# Side-chain chemistry at an antibody interface with RuvA

A protein surface rich in lysine and arginine poses an awkward chemical problem. Its charges are well solvated and sit on long, flexible side chains, so a partner must compensate for the water it displaces and the motion it restricts. The site considered here, on the Holliday junction branch migration subunit RuvA of Salinibacter ruber, mixes such residues with acidic groups and glycine-containing loops. The binder is an antibody Fv. Every judgement of binding comes from a computed interface, and neither structures nor outcomes are measured.

Target sequence: MIDYVSGTLVDKTTDSALVDVNGLGYRVHVPTSTYKRLPDTDEEVTLHTYHYLREDDESLYGFATKAERTVFETMTGVSRVGPKLALSALSAMTPTELRDHVMEGDKSRLTQISGVGTKTADRLIVELRDRLADLDVLEDTSPLSGGSDARAEARADALEALTELGLSKADAERSIRQVLRDNAGIQSADELVRRALKADQE

Starting design: VH: QVQLQESGPGLVRPSQTLSLTCTVSGYSISSDYWWSWVRQPPGRGLEWIGYIYYRGKTTYNPSLKSRVTMLRDTSKNQFSLRLSSVTAADTAVYYCARDFWYFTTGDYWDAFDIWGQGSLVTVSS VL: DIQMTQSPSSLSASVGDRVTITCRASQSISSWLNWYQQKPGKAPKLLIYAASSLQSGVPSRFSGSGSGTDFTFTISSLQPEDIATYYCQQHYDYPLTFGQGTKVEIK

The predicted pose of the binder on its target:
Amino acid sequence: MIDYVSGTLVDKTTDSALVDVNGLGYRVHVPTSTYKRLPDTDEEVTLHTYHYLREDDESLYGFATKAERTVFETMTGVSRVGPKLALSALSAMTPTELRDHVMEGDKSRLTQISGVGTKTADRLIVELRDRLADLDVLEDTSPLSGGSDARAEARADALEALTELGLSKADAERSIRQVLRDNAGIQSADELVRRALKADQE
Amino acid sequence: QVQLQESGPGLVRPSQTLSLTCTVSGYSISSDYWWSWVRQPPGRGLEWIGYIYYRGKTTYNPSLKSRVTMLRDTSKNQFSLRLSSVTAADTAVYYCARDFWYFTTGDYWDAFDIWGQGSLVTVSS
Amino acid sequence: DIQMTQSPSSLSASVGDRVTITCRASQSISSWLNWYQQKPGKAPKLLIYAASSLQSGVPSRFSGSGSGTDFTFTISSLQPEDIATYYCQQHYDYPLTFGQGTKVEIK
């Protein structure tokens, strides 16, 4: 089982990355969200991978974040959800957005996934609601490519600050998740803490 | 081998309720799939009525939604169709069918793979 | 509702002829297109799913192709037992809908 690949990015397309690992070239299928986070060719890259095995088929899927891989594994572990559908979902929306739309039963948002009509959207809702309900994707958004993610650092710092201010870890995580649902682009720990404390009081 | 068989009255009076039962053998209706009703007026095309998921959720054709109820009896391995306030336009052969899934080229695809023999229901005074 | 339009509505052909039926969806349905054969007095029988995949036990003279809005069903060499009405059906959006049917007869 291949859990990650780390090496030189030799080539990329909107749905794949070719990673050279000491003379072995791994073609990794990726969602558009991971493609957008890939470095330039000839630079180092690390991808979280899922090794998909069938009797007559094997494919390696790759993700910039553990959250994306976790959602992919959760989706493909459910009957009647295949890897192409899971990849299309992650190309169209973030792990958090996908979970929220499934939990809310929002067919109109789910049909914006390429190739997904109302029948398939209904299947996603019915099959995935229980599997996605407790999934915590907050801490898995860090990029693998070695650079710091200011948003991930801000979230970690905010969590620590909120717990030092007296919130339980669970309450702090919930408050941060709610704030980021409303304001996904926040990169400041101080702003996260300020908004999380306001949301907790309300 | 999975088999589906429709049963119920062949004649229904206008304004009454049409009621049909599909008995499934060889597979439990609570294990998987959507379990469907499709009808065909004599000499005409096919119209999907609705289906019930193995977990119990129902979905109906919007054109019939106000008059349709589907239920299941898992102890008898049956699912049923009730269509209220019928008129002559509801005269048709009624089929039950299984909405099966196939895995190919990295995805799951659905189709009606097994059908009952059909039951003609005539709405007449 | 997604309208499924089949063409032609009927045809006559000789044994051994190539028969082509088209099905057009009123909007894209990706490859969510099934083909059924219905003989007089019988239930429909699934021939093709996912636009082009042949159901188990169906003779190889039957084939399908297409994606998006335009789909084609072909019988490469018509046989006497192929006299039937053929329906396309989309499995993409609720309500699930069928084409009006194409009746195939032998000359």

Residues are numbered sequentially along each chain, without an antibody numbering scheme. Each round modifies the current lead, the best design so far, which is initially the starting design.

## CDR-H3 and the target loop around Arg80

Round 1 introduces heavy-chain Trp101Glu in CDR-H3, where the indole rests against target Arg80. The variant is set against the current lead, and its predicted binding is far inferior. It cannot be placed reliably on the target, and the substitution is dropped. Although a carboxylate might seem a natural partner for arginine, this position probably needs an aromatic face for the arginine to lie against.

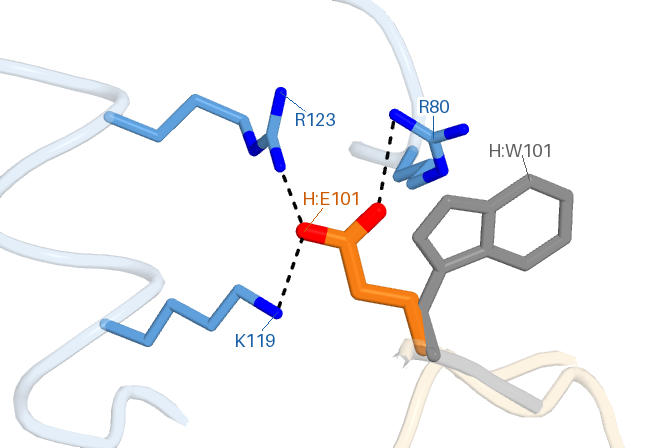
Heavy-chain Trp101Glu, with the old binder laid onto the new pose, the old side chain in gray, the new one in orange, and target Arg80, Lys119 and Arg123 in blue. Only one of the repeated predictions is pictured each time, with dashes for its possible hydrogen bonds; a bond that most other predictions lack is treated as absent in the text.

Round 2 makes heavy-chain Asp107Ser, further along the same loop. The aspartate lies against target Lys84 and hydrogen-bonds to the backbone of Leu85. With serine, the predicted affinity falls sharply, and the lead is unchanged. No dependable binding geometry emerges. These target residues sit near the start of a helix, where exposed amide groups favor a negative charge, and serine may lack both the charge and the reach to serve them.

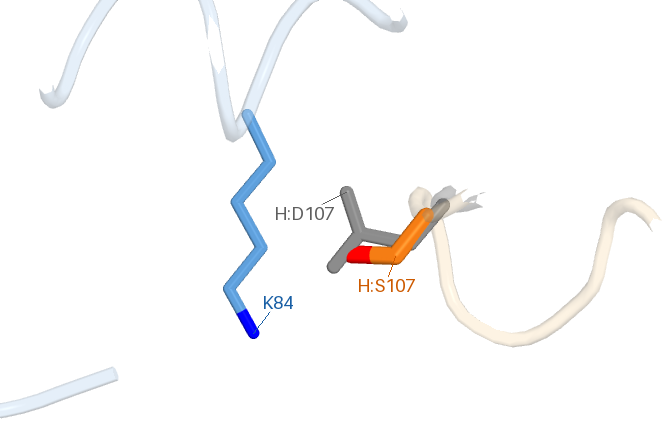
Heavy-chain Asp107Ser with target Lys84, the old binder superimposed on the new pose.

## CDR-L3 and the helix beginning at target Thr118

Round 3 tests light-chain Tyr94Phe. The tyrosine packs against target Thr118, Lys119 and Asp122, hydrogen-bonding to Asp122 and, through its own backbone, to Thr118. The computed binding of this variant is much weaker than that of the current lead, so tyrosine stays. The modelled complex is too uncertain to interpret. Since only a hydroxyl is removed, the bond to Asp122 is the likeliest loss.

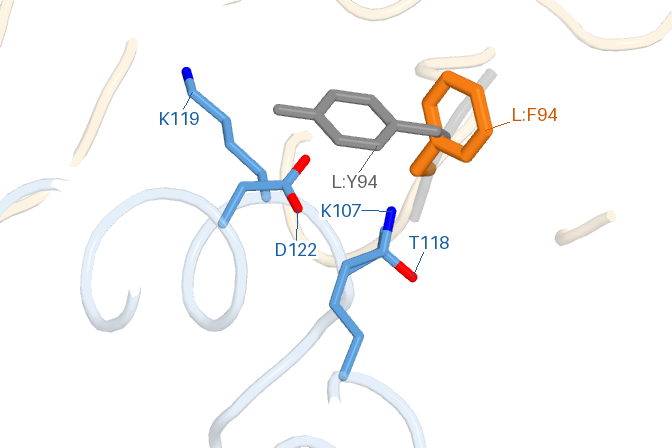
Light-chain Tyr94Phe among target Lys107, Thr118, Lys119 and Asp122.

Round 4 makes light-chain Leu96Trp, replacing a residue that only grazes target Lys119. Predicted affinity, with the current lead as reference, decreases greatly, and leucine is retained. The variant finds no convincing placement. A plausible explanation is that the indole crowds the neighboring binder residues that receive the lysine.

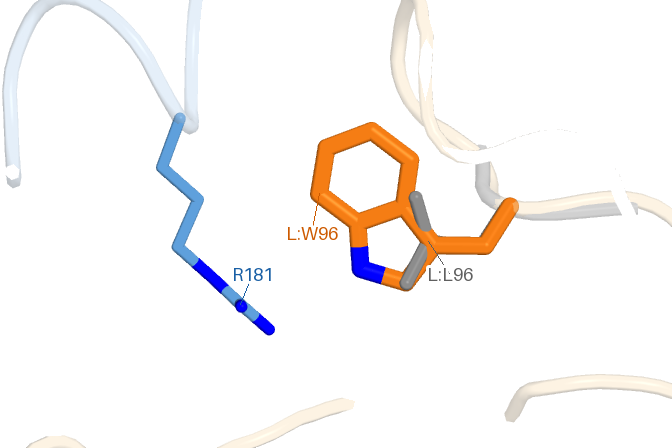
Light-chain Leu96Trp with target Arg181, the old binder overlaid on the new pose.

## The N-terminal side of CDR-H3

Round 5 makes heavy-chain Trp101Tyr, again replacing the indole that lies on target Arg80. Set against the current lead, the variant is superior in predicted binding and takes its place. Tyr101 keeps the contact with Arg80 and adds a hydrogen bond to target Ser79. Heavy-chain Tyr108 also gains hydrogen bonds to target Arg54 and the Ser79 backbone, while heavy-chain Tyr53 loses its packing against target Glu127. Taken with the glutamate result, this suggests that position 101 favors an aromatic ring, particularly one with a polar tip.

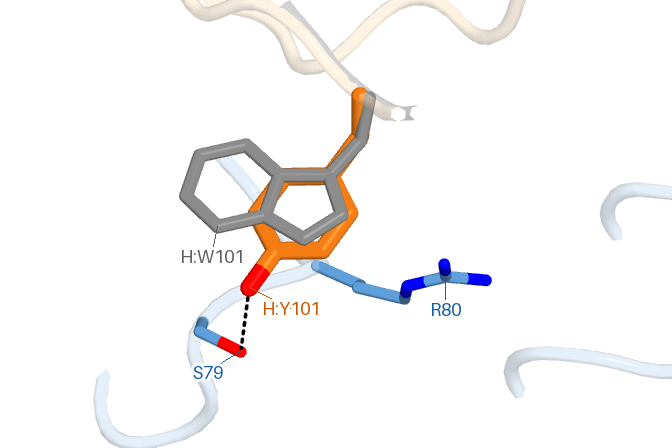
Heavy-chain Trp101Tyr beside target Ser79 and Arg80.

Round 6 introduces heavy-chain Asp99Ala at the base of the loop, where the aspartate forms a salt bridge with target Lys119. With alanine, the expected affinity falls steeply, and the substitution is discarded. No trustworthy arrangement of the complex results. Lys119 is surrounded by residues of both antibody chains, and enclosing it without this countercharge is probably costly.

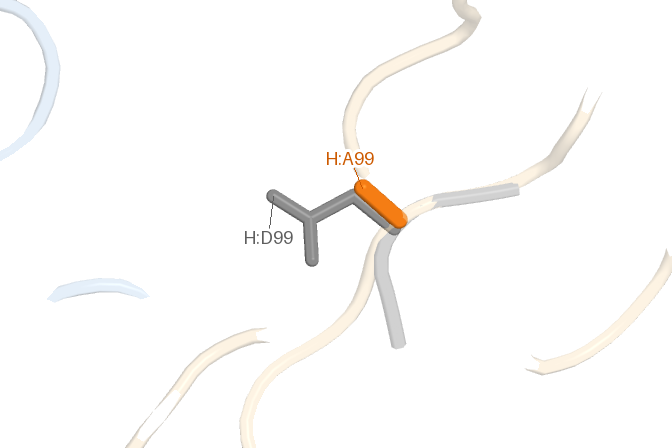
Heavy-chain Asp99Ala, with the old binder laid onto the new pose and no target residue near enough to draw.

## CDR-H2 and the flanks of CDR-H3

Round 7 combines heavy-chain Tyr54His and Lys57Tyr in CDR-H2. Tyr54 has no consistent target contact, whereas Lys57 pairs with target Asp122 while lying near the like charge of target Lys107. The modelled binding of this variant is much weaker than that of the current lead, and neither substitution is kept. His54 now lies against target Glu127 and Tyr57 against Val126, but the salt bridge to Asp122 is gone. Heavy-chain Tyr53 also loses its packing on Val126 and its hydrogen bond to Glu127. These losses may outweigh the contacts gained here and elsewhere, although the two substitutions cannot be judged separately.

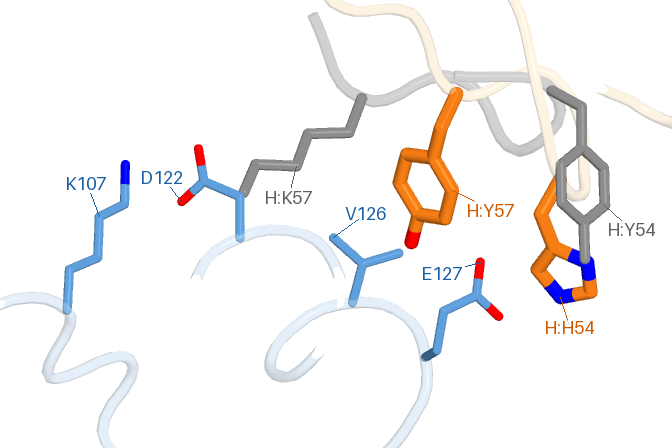
Heavy-chain Lys57Tyr and Tyr54His with target Lys107, Asp122, Val126 and Glu127.

Round 8 pairs heavy-chain Phe100Asp with Thr105Gly in CDR-H3. Phe100 makes no persistent contact with the target, and Thr105 only brushes target Lys84. Relative to the current lead, predicted affinity increases slightly, and both substitutions are carried forward. Gly105 hydrogen-bonds to Lys84 through its backbone, heavy-chain Tyr51 gains a hydrogen bond to target Lys119, and Asp100 has no regular partner. Glycine may let the loop settle more easily, and the added negative charge may suit the basic surface, but neither effect is isolated.

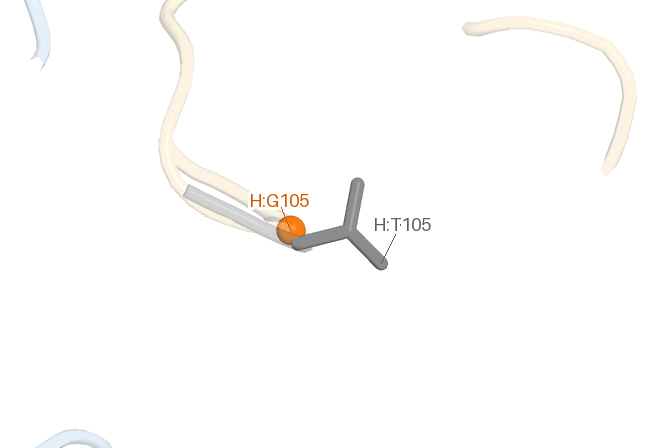
Heavy-chain Thr105Gly, with no target residue close enough to be shown.

## The residues surrounding target Lys119 and Arg123

Round 9 makes heavy-chain Trp34Phe in CDR-H1 and light-chain Asp93Ile in CDR-L3. Trp34 rests against target Arg80 and Arg123, while Asp93 hydrogen-bonds to the side chain and backbone of target Thr118. When the variant is compared with the current lead, its computed binding is far inferior, and it is set aside. Its position on the target is unresolved. Isoleucine cannot reproduce the aspartate's hydrogen bonds, and phenylalanine is smaller than tryptophan and lacks a polar group, so either change could be responsible.

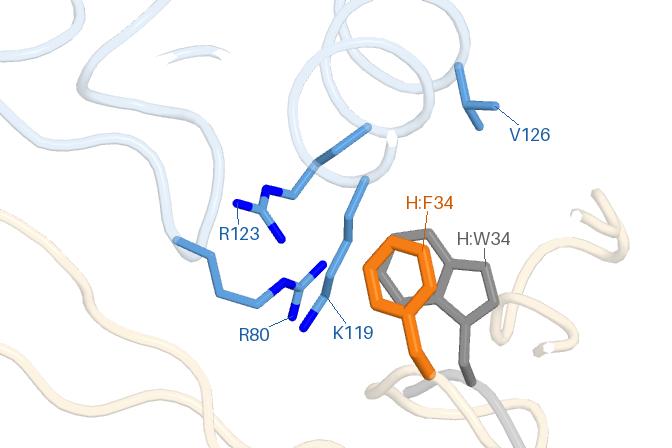
Heavy-chain Trp34Phe with target Arg80, Lys119, Arg123 and Val126.

Round 10 couples heavy-chain Trp34Phe with heavy-chain Lys57Arg, altering both the ring against target Arg80 and Arg123 and the lysine paired with target Asp122. With these substitutions, the predicted affinity falls markedly, and the lead stands. Again there is no reliable complex to inspect. The shared Trp34Phe is a reasonable suspect, but it is never tested alone, and the bulkier arginine may also fit poorly near target Lys107.

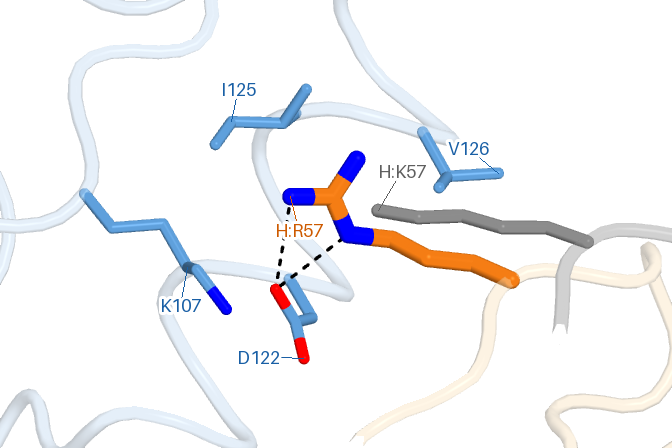
Heavy-chain Lys57Arg with target Lys107, Asp122, Ile125 and Val126.

Round 11 introduces heavy-chain Asp110Glu in CDR-H3 and light-chain Tyr92His in CDR-L3. Asp110 forms salt bridges with target Lys119 and Arg123. Tyr92 covers target Gly115, Val116 and Gly117, and its backbone hydrogen-bonds to that of Thr118 and Lys119. The predicted binding of this variant is on par with that of the current lead, which is retained. Glu110 keeps the salt bridges, and His92 keeps the backbone bonds while packing only against Gly117. Elsewhere, heavy-chain Asp99 loses its bridge to Lys119 and light-chain Asp93 its bond to the Thr118 side chain, while heavy-chain Thr59 gains a bond to target Asp122. Preserved charge and backbone pairing probably explain the tolerance.

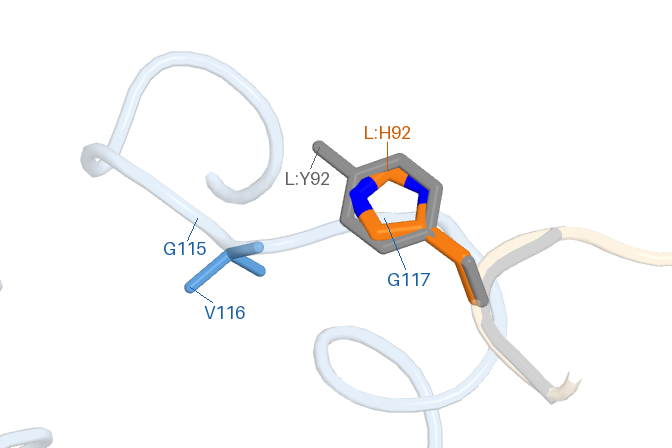
Light-chain Tyr92His beside target Gly115, Val116 and Gly117.

Round 12 makes heavy-chain Trp34Tyr and Phe103Tyr. Trp34 contacts target Arg80 and Arg123, and Phe103, in CDR-H3, lies against target Tyr52, Arg54 and Pro83. With the current lead as reference, modelled affinity increases, and the variant becomes the lead. Tyr34 packs against Arg80 and Lys119, while Tyr103 exchanges its contact with Tyr52 for packing and a hydrogen bond with target Asp57. Heavy-chain Tyr54 gains a hydrogen bond to target Glu127, although heavy-chain Asp32 loses its salt bridge to Arg80. Rings that combine packing with a polar group plausibly suit these charged surroundings, but the gain belongs to the pair.

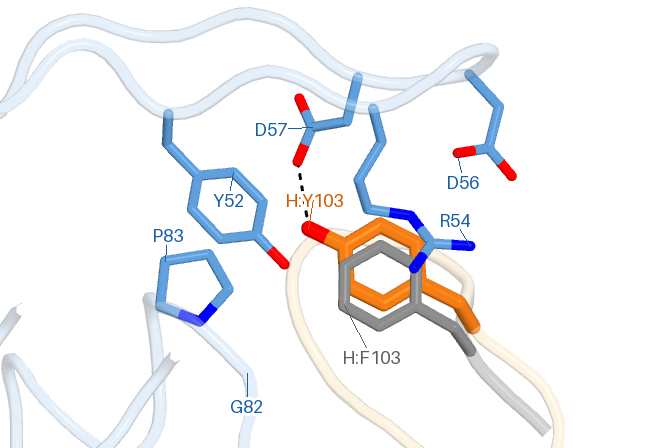
Heavy-chain Phe103Tyr among target Tyr52, Arg54, Asp57 and Pro83.

## The CDR-H2 rim and the tip of CDR-H3

Round 13 tests heavy-chain Tyr53Lys. The tyrosine lies across target Arg123, Val126 and Glu127 and hydrogen-bonds to the glutamate. Set against the current lead, the variant is inferior in predicted binding and is not adopted. Lys53 forms a salt bridge with target Asp122, but heavy-chain Lys57 loses its own, and heavy-chain Tyr34 loses its packing against target Arg80 and Lys119. The binder appears to give up aromatic contact merely to exchange one ion pair for another.

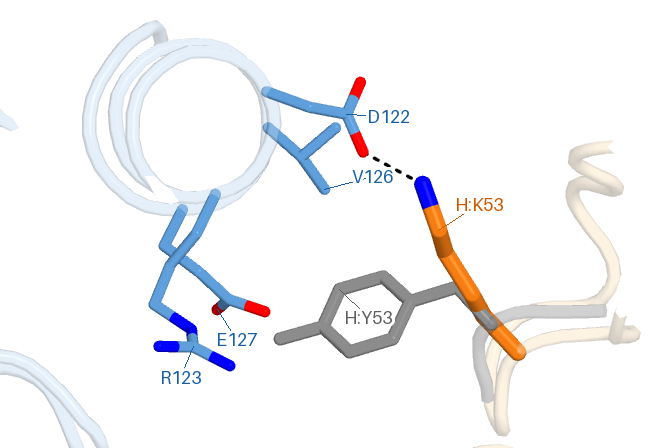
Heavy-chain Tyr53Lys with target Asp122, Arg123, Val126 and Glu127.

Round 14 makes heavy-chain Asp107Gly, removing the side chain that touches target Lys84 and bonds to the Leu85 backbone. With glycine, the computed affinity falls, so aspartate remains. Gly107 scarcely reaches Lys84, and heavy-chain Gly105 loses its backbone bond to that residue. As with serine, the likely cause is the absence of a carboxylate at the start of the target helix.

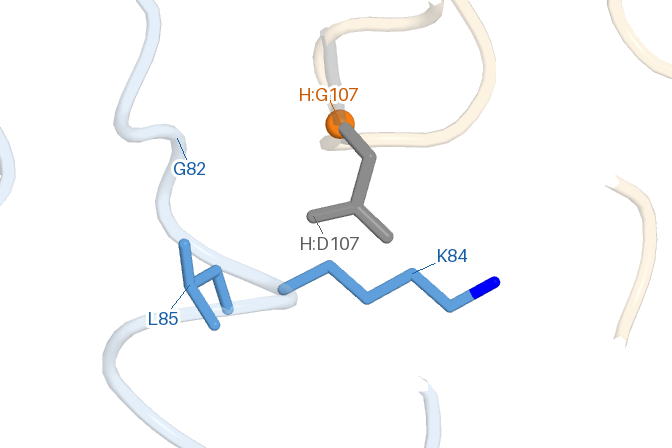
Heavy-chain Asp107Gly near target Gly82, Lys84 and Leu85.

Round 15 combines heavy-chain Tyr103Phe and Tyr108Arg. Tyr103 contacts target Arg54, Asp57 and Pro83, with a hydrogen bond to Asp57. Tyr108 covers target Arg80, Val81 and Gly82 and hydrogen-bonds to Arg54. Relative to the current lead, predicted affinity decreases slightly, and the pair is not kept. The binder adopts a different pose, with Phe103 against target Tyr50, Tyr52, Thr76 and Pro83, and Arg108 touching target Gly77 and bonding to the Thr76 backbone. These contacts may partly replace those lost, but the shift obscures the role of each substitution.

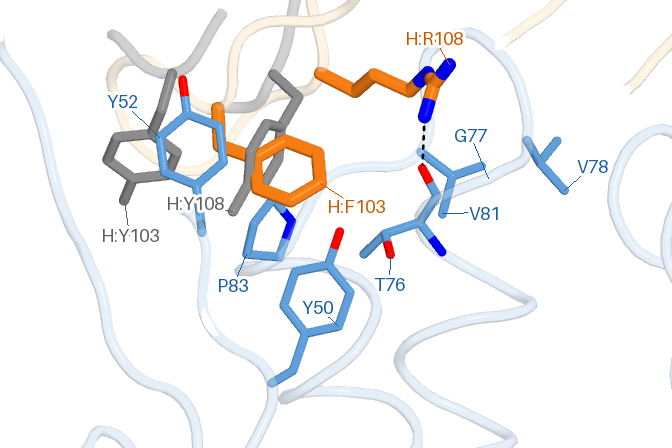
Heavy-chain Tyr103Phe and Tyr108Arg with target Tyr50, Tyr52, Thr76, Gly77 and Pro83, the old binder laid onto the new pose.

## The interface as a whole

The best design of the series is the lead from round 12, whose predicted binding is far better than that of the starting design. It carries heavy-chain Trp34Tyr, Phe100Asp, Trp101Tyr, Phe103Tyr and Thr105Gly, with the light chain unchanged, and its interface is modelled with confidence.

Final design: VH: QVQLQESGPGLVRPSQTLSLTCTVSGYSISSDYYWSWVRQPPGRGLEWIGYIYYRGKTTYNPSLKSRVTMLRDTSKNQFSLRLSSVTAADTAVYYCARDDYYYTGGDYWDAFDIWGQGSLVTVSS VL: DIQMTQSPSSLSASVGDRVTITCRASQSISSWLNWYQQKPGKAPKLLIYAASSLQSGVPSRFSGSGSGTDFTFTISSLQPEDIATYYCQQHYDYPLTFGQGTKVEIK

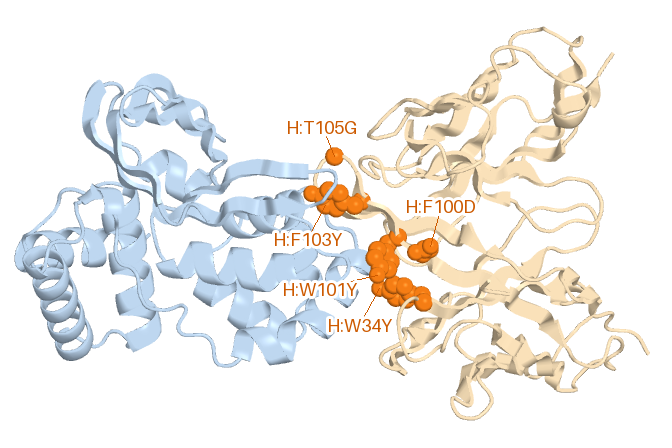
The final complex, with the target in pale blue, the binder in pale orange and the side chains that differ from the start as orange spheres.

The predictions favor a binder that meets this site with precisely placed carboxylates. Heavy-chain Asp99 and Asp110 together engage target Arg80, Lys119 and Arg123, and heavy-chain Asp107 meets the helix at Lys84 and Leu85. Glutamate appears tolerable at position 110, whereas small neutral residues at 99 or 107 are disfavored.

Around these charges, the predictions favor aromatic rings with polar tips. The clearest cases are tyrosines at heavy-chain 53 and 101 and light-chain 94. Support for tyrosines at heavy-chain 34, 103 and 108 comes only from paired substitutions, as does that for heavy-chain Lys57, Asp100 and Gly105 and for light-chain Asp93. The changes to avoid are replacing a contacting ring with a charged side chain simply because an opposite charge is nearby, removing the hydroxyl that reaches target Asp122, and placing a bulky ring at light-chain 96.